# Designing an antibody Fv against a Nitrospirota DUF4399 domain-containing protein

Target sequence: MHVMGRIGFMGLGIALSGALAGAPVFAEDKSADKPPIEDGSKIMITSPKDGEEVDDSFELKYELTKGSQATHAHVYVDGQYQKGFSGELKGLSKGDHRITVKGATKDHDLVTAAHTITVEVE

Starting Fv: VH: EVQLVESGGGLVQPGGSLRLSCAASGFPVYKYAMHWVRQAPGKGLEWVASIDLFASLIYYADSVKGRFTISADTSKNTAYLQMNSLRAEDTAVYYCARGGEGYGSAHGYHFAYWGQGTLVTVSS VL: DIQMTQSPSSLSASVGDRVTITCRASQDIRYYLAWYQQKPGKAPKLLIYSTDKLQSGVPSRFSGSRSGTDFTLTISSLQPEDFATYYCQQSDSNGSMTTFGQGTKVEIK

Co-folded model of the target and the binder:
Amino acid sequence: MHVMGRIGFMGLGIALSGALAGAPVFAEDKSADKPPIEDGSKIMITSPKDGEEVDDSFELKYELTKGSQATHAHVYVDGQYQKGFSGELKGLSKGDHRITVKGATKDHDLVTAAHTITVEVE
Amino acid sequence: EVQLVESGGGLVQPGGSLRLSCAASGFPVYKYAMHWVRQAPGKGLEWVASIDLFASLIYYADSVKGRFTISADTSKNTAYLQMNSLRAEDTAVYYCARGGEGYGSAHGYHFAYWGQGTLVTVSS
Amino acid sequence: DIQMTQSPSSLSASVGDRVTITCRASQDIRYYLAWYQQKPGKAPKLLIYSTDKLQSGVPSRFSGSRSGTDFTLTISSLQPEDFATYYCQQSDSNGSMTTFGQGTKVEIK
Repeated sequence: MHVMGRIGFMGLGIALSGALAGAPVFAEDKSADKPPIEDGSKIMITSPKDGEEVDDSFELKYELTKGSQATHAHVYVDGQYQKGFSGELKGLSKGDHRITVKGATKDHDLVTAAHTITVEVE
Repeated sequence: EVQLVESGGGLVQPGGSLRLSCAASGFPVYKYAMHWVRQAPGKGLEWVASIDLFASLIYYADSVKGRFTISADTSKNTAYLQMNSLRAEDTAVYYCARGGEGYGSAHGYHFAYWGQGTLVTVSS
Repeated sequence: DIQMTQSPSSLSASVGDRVTITCRASQDIRYYLAWYQQKPGKAPKLLIYSTDKLQSGVPSRFSGSRSGTDFTLTISSLQPEDFATYYCQQSDSNGSMTTFGQGTKVEIK
């Protein structure tokens, strides 16, 4: 069973090239350790659709409508931060998984804007 | 140590309003789904509402939809249930619960930790 | 609407007995079923989640199983502290409605 305080990975994918180069691949996502900021952003996952059956590897697409502070988004599968996310989620076990996309500031603090879907991995 | 303490129950007339609080400790309410479950005297358990701030999800049982509002305040680490247009059949002990560990709790599928409950009595 | 039909509604048993309680779902709910124990005047306590996963701190005499839409809670050797009411609970994997069975009271014979 998963404990939120034990999320082991951070990933901002290749888009991290503008951030601190050389950040550890396995660093915990400290962003989720703070209350999120209300900034007027909105998130919409555009693919897959909520409830869709998917393979254990699939493309995740979303749109971020930026509010006052958000610059990008963080992706979570079952509460686990997906460090290194580059458009595809891989290696998910068979069964249901929750995918949450949550807005983040340039300093990687989370904003309240989020969108969550459930997918069924075959 | 995870603890949940409900408060705000009492006697209220039909059509009245009441706000329940669930003070949480040992975990932040912005990372775990929070739930309300009620039990009428001598009866079984009935799920009422769920909120997951992290995932931006809120759900209500049909029996309370439109009358009850679940919310949470991250600065006070407290979940709330605002109950309006109360009816006699809303009389129950109201429990606060936290979802399970990790991603499973974000789905609201099982209730791993429970408070002691607070009694709401709706009577003339 | 998913209905959970729990049986029996009550039973009498002695310490050391093997006890089985059944919940039937009105439709396929996959693995999303939990079992709770409740003693008078106390909050429910989670025993089993996801059909057969034992919650931390719950004795191994409790186990869960599934056959289709029928789910079973088994207490392999009933102890004095196991006299209580037991509830099953299902939830939709998409986070919609969750429902409980009506309960099974386990009483001392």

The site spans a strand surface (target Tyr76, Arg98, Lys102, Ala114, Thr116), nearby loops, and the stretch from Asp33 to Pro36. Heavy-chain CDR-H1 starts against that stretch and CDR-H2 on the strands, with light-chain CDR-L1 beside target Asp96. Residues are numbered sequentially along each chain.

All structures and binding effects here are inferred by computation, not observed. Each variant is built on and compared with the baseline, the best design so far.

## 1. Heavy-chain Tyr30→Trp + Ala106→Ile

Tyr30 in CDR-H1 lies along target Asp33 to Pro36 and hydrogen-bonds to the Asp33 backbone. Ala106 in CDR-H3 has no lasting contact.

The modelled interface improves, and both mutations enter the baseline. In a shifted pose, Trp30 gives up the hydrogen bond but also covers target Ala32, while Ile106 rests against target Arg98. Either larger side chain could help by burying more surface.

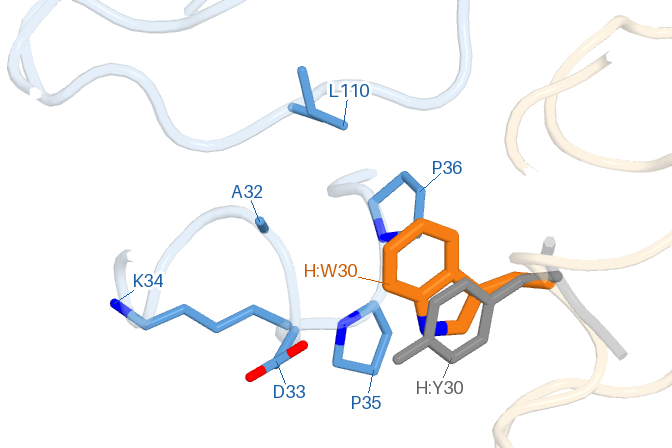
Heavy-chain Tyr30→Trp beside target Ala32 to Pro36, with the old side chain gray, the new one orange and target residues blue. Here and below, any dashes link polar atoms that lie close in one sampled model; the text follows the consensus of the predictions, so the two can differ.

## 2. Heavy-chain Tyr103→Gly

Tyr103 in CDR-H3 contacts target Pro24 and Gly79.

This variant ranks better and becomes the baseline. Gly103 only grazes Gly79, but the pose moves: heavy-chain Gly104 forms a backbone-to-backbone hydrogen bond with Gly79, and heavy-chain Ile106 reaches target Asp96. Removing the ring probably lets the loop's main chain settle against the target.

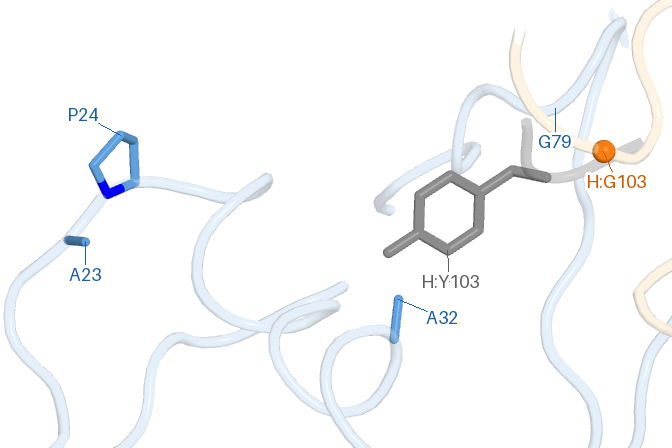
Heavy-chain Tyr103→Gly with target Pro24, Ala32 and Gly79.

## 3. Heavy-chain Ser105→Asp + light-chain Arg30→Leu

Ser105 in CDR-H3 brushes target Asp78, Gly79 and Arg98. Arg30 in CDR-L1 forms salt bridges with target Asp96 and Glu120.

Predicted binding is reduced, and neither mutation is kept. Asp105 makes no salt bridge with Arg98, and Leu30 has no stable contact. The bridge from heavy-chain Lys31 to target Asp33 also goes, and the Gly79 hydrogen bond passes from heavy-chain Gly104 to Gly103. Lost charge pairing or a disturbed loop could be responsible.

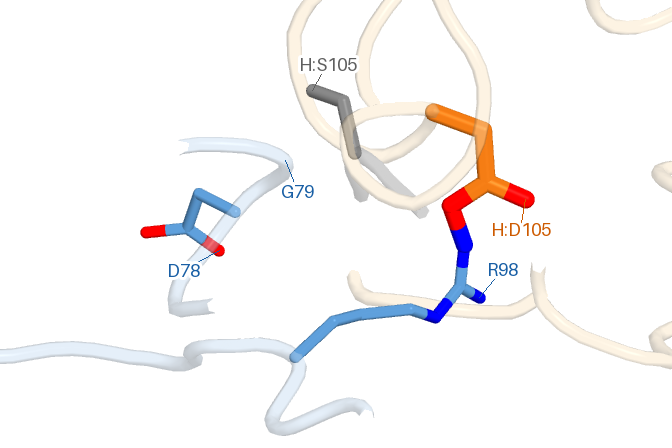
Heavy-chain Ser105→Asp with target Asp78, Gly79 and Arg98.

## 4. Heavy-chain Ser105→Trp

Here Ser105, in light contact with target Asp78, Gly79 and Arg98, changes alone.

The variant scores below the baseline and is dropped. Trp105 presses against Asp78 and Arg98, and heavy-chain Phe54 gains target Leu110. However, heavy-chain Gly104 loses its bond to Gly79, and Ile106 leaves target Asp96. The indole seems to gain contact at its neighbours' expense.

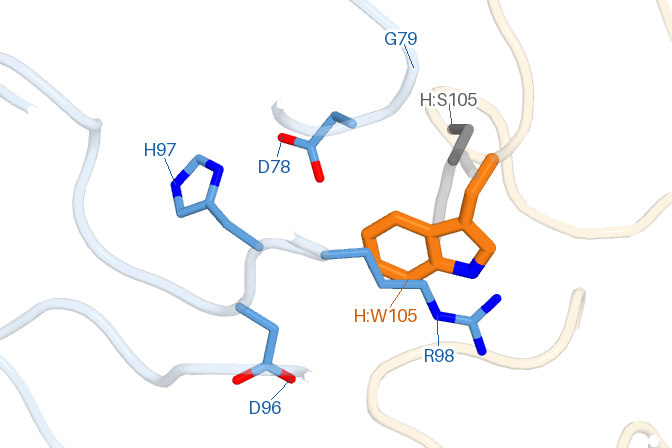
Heavy-chain Ser105→Trp with target Asp78, Gly79, Asp96 and Arg98.

## 5. Heavy-chain Ser56→Pro + Leu57→Arg

In CDR-H2, Ser56 sits on target Ala114, and Leu57 on target Arg98 and Thr116.

The modelled interface deteriorates, so the baseline stands. Pro56 keeps the Ala114 contact. Arg57 hydrogen-bonds to the Thr116 backbone but brings positive charge close to Arg98, and heavy-chain Ala55 no longer packs against Thr116. Repulsion is a plausible cause, though proline may also constrain the loop.

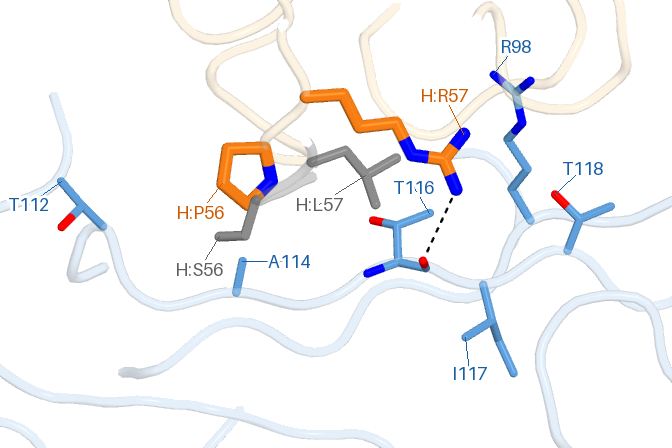
Heavy-chain Ser56→Pro + Leu57→Arg with target Arg98, Ala114 and Thr116.

## 6. Heavy-chain Ser105→Leu + light-chain Gly95→Thr

Ser105 skims target Asp78, Gly79 and Arg98, while Gly95 in CDR-L3 has no regular partner.

The pair ranks far worse and is discarded. Leu105 lies against Arg98, and Thr95 finds no contact. In the altered pose, heavy-chain Asp52 gains a salt bridge with Arg98, but the bond from heavy-chain Gly104 to Gly79 goes, as does Ile106's packing on target Asp96 and Arg98. All three larger residues at 105 accompany loss of that bond, suggesting limited room, although Thr95 may contribute here.

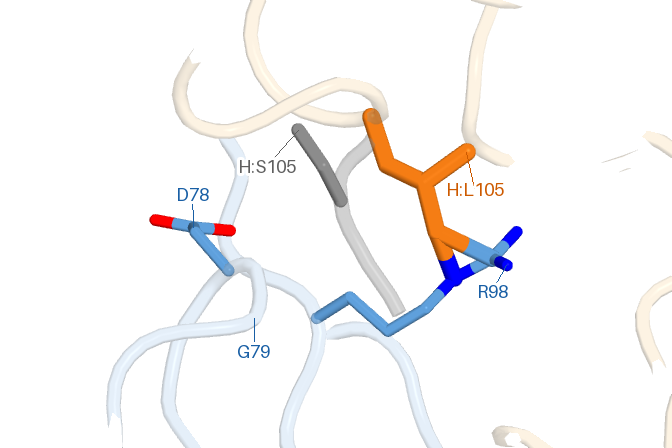
Heavy-chain Ser105→Leu with target Asp78, Gly79 and Arg98.

## 7. Heavy-chain Tyr109→Asn + light-chain Asp92→Tyr

Tyr109 in CDR-H3 just reaches target Arg98. Asp92 in CDR-L3 makes no consistent contact.

Predicted binding is improved, and both mutations are carried forward. Neither new residue holds a target contact, but the pose changes. Heavy-chain Gly103 takes over the backbone bond to target Gly79, Gly104 bonds through its backbone to Arg98, and light-chain Arg30 loses its bridge to target Asp96. The benefit is probably indirect, through loop positioning, and cannot be assigned to either mutation.

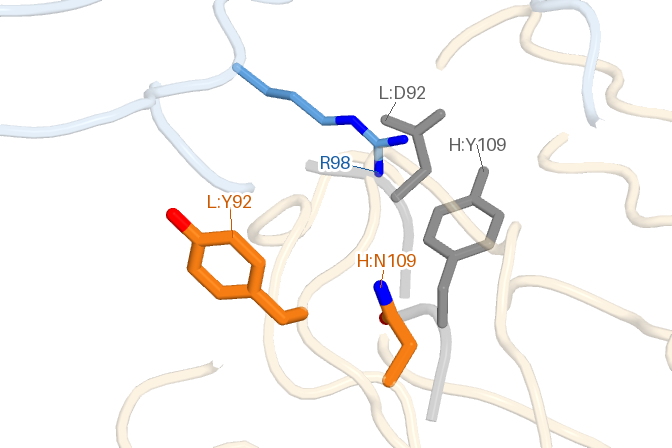
Heavy-chain Tyr109→Asn + light-chain Asp92→Tyr with target Arg98.

## 8. Heavy-chain Phe54→His + Tyr59→His

In CDR-H2, Phe54 nestles against target Tyr76 and Lys102, with a backbone hydrogen bond to Lys102. Tyr59 hydrogen-bonds to target Arg98.

The variant scores far below the baseline and is set aside. It has no reliable pose from which to read contacts. A smaller, polar histidine may be a poor substitute for the phenyl ring, but the two mutations are not tested separately.

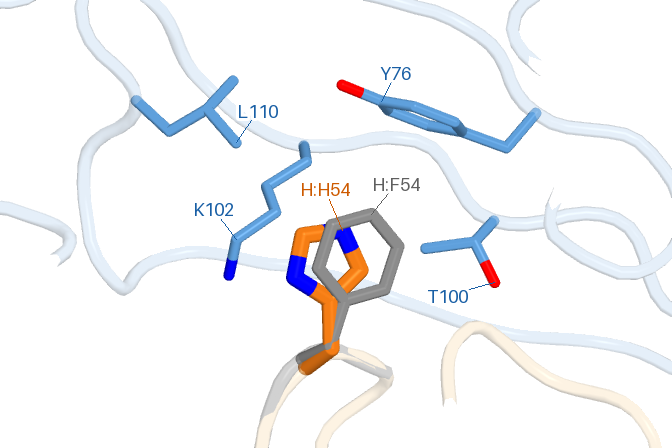
Heavy-chain Phe54→His, laid onto the earlier design's pose, with target Tyr76, Thr100, Lys102 and Leu110.

## 9. Heavy-chain Gly103→Glu

Gly103 pairs its backbone with that of target Gly79.

Predicted binding is sharply reduced, and glycine stays. The pose shifts, leaving Glu103 without a steady partner and breaking the bond from heavy-chain Gly104 to target Arg98. This loop probably needs glycine's small size or backbone freedom.

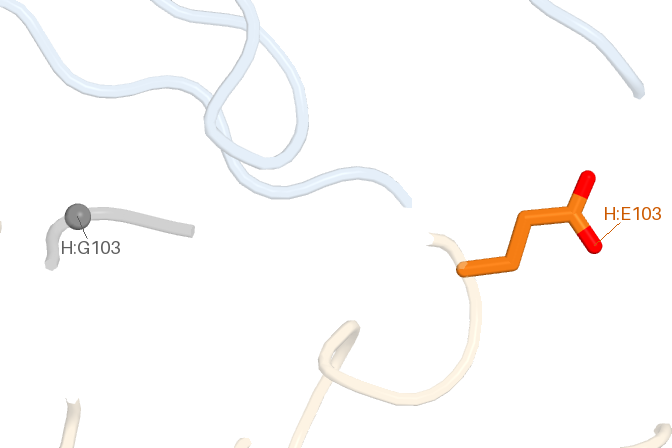
Heavy-chain Gly103→Glu, with the old binder laid onto the new pose and no target residue near enough to draw.

## 10. Heavy-chain Lys31→Thr + Tyr59→Pro

Lys31 in CDR-H1 forms a salt bridge with target Asp33, and Tyr59 a hydrogen bond with target Arg98.

This combination ranks worse and is not kept. Thr31 touches target Ala32, and Pro59 has no lasting contact. As the pose moves, heavy-chain Trp30 gains hydrogen bonds to the backbone of target Ser31 and Lys34, but heavy-chain Gly103 and Gly104 lose theirs. The missing charge pair, or proline's rigidity, may outweigh the gains.

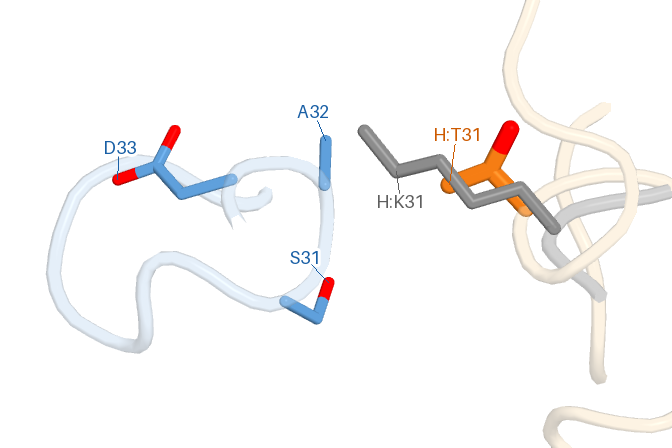
Heavy-chain Lys31→Thr with target Ser31, Ala32 and Asp33.

## 11. Heavy-chain Ile58→Thr + Gly103→Tyr

Ile58 in CDR-H2 has no stable target contact, while Gly103 holds the backbone bond to target Gly79.

The modelled interface deteriorates greatly, and the baseline is retained. Thr58 gains no contact. In a changed pose, Tyr103 lies against target Ala32 and Tyr76 without the Gly79 bond. This fits the preference for glycine in variants 2 and 9, though Thr58 may add to the loss.

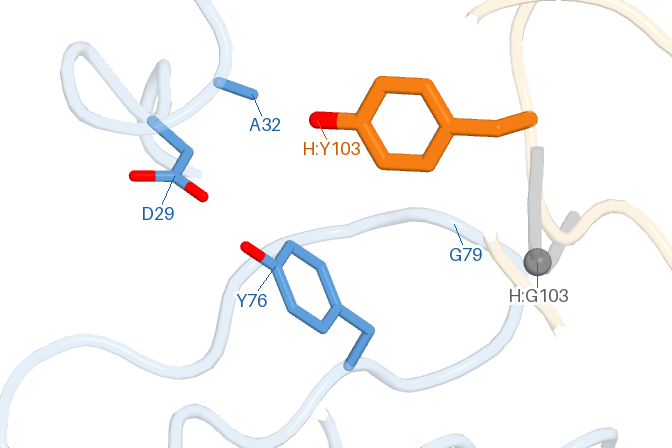
Heavy-chain Gly103→Tyr, with the old binder laid onto the new pose, near target Ala32, Tyr76 and Gly79.

## 12. Light-chain Gly95→Asn

In the current baseline, Gly95 makes marginal contact with target Arg98.

Predicted binding is essentially unchanged, and the mutation is not adopted. The pose shifts, but Asn95 remains just as marginal, so this peripheral position appears to tolerate an amide without benefiting.

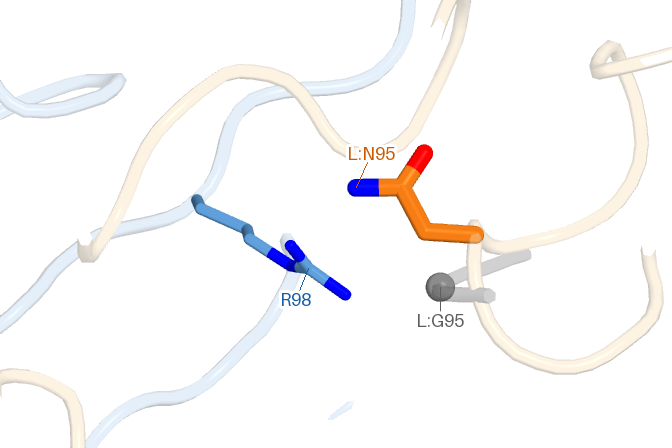
Light-chain Gly95→Asn with target Arg98.

## 13. Heavy-chain Tyr59→Phe + Gly103→Arg

Tyr59 hydrogen-bonds to target Arg98, and Gly103 to the target Gly79 backbone.

The variant scores below the baseline, which remains in place. Phe59, lacking the hydroxyl, loses its bond. Arg103 keeps the backbone bond, packs against Gly79 and adds a salt bridge to target Asp29, but the pose moves and heavy-chain Leu57 leaves Arg98. Either mutation could account for the net loss.

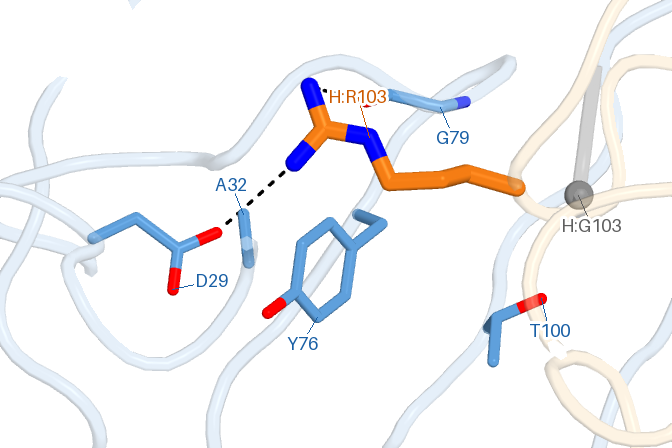
Heavy-chain Gly103→Arg with target Asp29, Tyr76 and Gly79.

## 14. Heavy-chain Tyr59→Asn

Tyr59, hydrogen-bonded to target Arg98, now changes alone.

The variant ranks about level with the baseline and does not replace it. The pose shifts and Asn59 has no steady contact, so the bond looks dispensable. That points toward the accompanying mutations in variants 8, 10 and 13, without clearing histidine, proline or phenylalanine at 59.

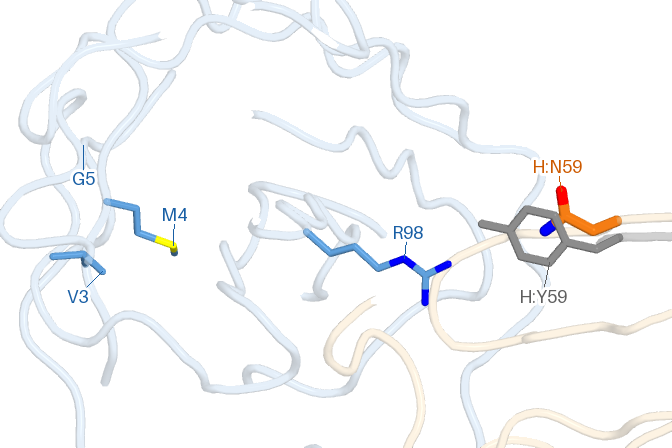
Heavy-chain Tyr59→Asn with target Val3, Met4, Gly5 and Arg98.

## 15. Heavy-chain Ala55→Leu + Gly104→Asn

Both residues hydrogen-bond through their backbones, Ala55 in CDR-H2 to target Thr116 and Gly104 in CDR-H3 to target Arg98.

Predicted binding is greatly reduced, and both mutations are rejected. No dependable pose emerges. Larger side chains may crowd places where the main chain approaches the target, but either or both could be at fault.

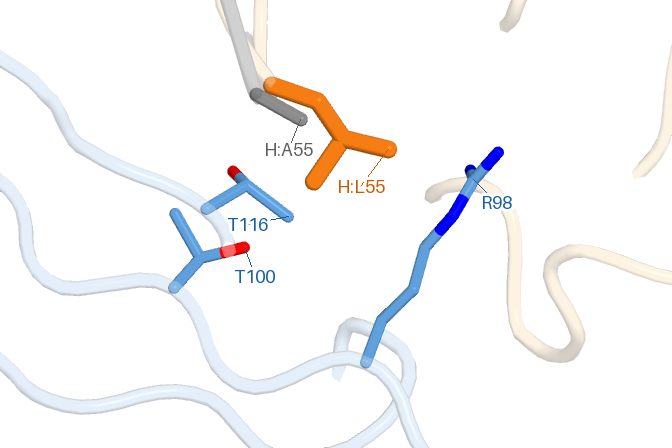
Heavy-chain Ala55→Leu with target Arg98, Thr100 and Thr116.

## The resulting design

The best design is variant 7, which carries heavy-chain Tyr30→Trp + Tyr103→Gly + Ala106→Ile + Tyr109→Asn + light-chain Asp92→Tyr. It ranks far better than the start, and its interface is modelled with confidence.

Final Fv: VH: EVQLVESGGGLVQPGGSLRLSCAASGFPVWKYAMHWVRQAPGKGLEWVASIDLFASLIYYADSVKGRFTISADTSKNTAYLQMNSLRAEDTAVYYCARGGEGGGSIHGNHFAYWGQGTLVTVSS VL: DIQMTQSPSSLSASVGDRVTITCRASQDIRYYLAWYQQKPGKAPKLLIYSTDKLQSGVPSRFSGSRSGTDFTLTISSLQPEDFATYYCQQSYSNGSMTTFGQGTKVEIK

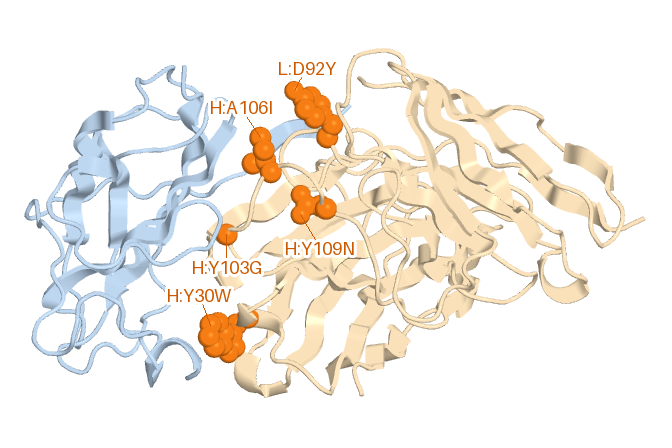
The final complex, with the target pale blue, the binder pale orange and side chains that differ from the start as orange spheres.

## What this target wants from a binder

The predictions favor an interface carried by the heavy chain. In CDR-H1, they favor a broad aromatic at 30 over target Ala32 to Pro36, and a positive residue at 31 for target Asp33. In CDR-H2, the best model has Phe54 against target Tyr76 and Lys102, small residues at 55 and 56 by target Thr116 and Ala114, and an uncharged Leu57 beside target Arg98. Position 59 tolerates asparagine.

In CDR-H3, the predictions favor glycines at 103 and 104, whose backbones bond to target Gly79 and Arg98, a small residue at 105, and an aliphatic one at 106 over target Asp96 and Arg98. Mutations tested singly support Gly103 and Ser105; the other preferences rest on paired mutations and modelled contacts.

The predictions argue against side chains at heavy-chain 103, bulk at 105 and, less firmly, positive charge beside target Arg98. An added side-chain contact appears to be a poor trade when it displaces the backbone hydrogen bonds of CDR-H3.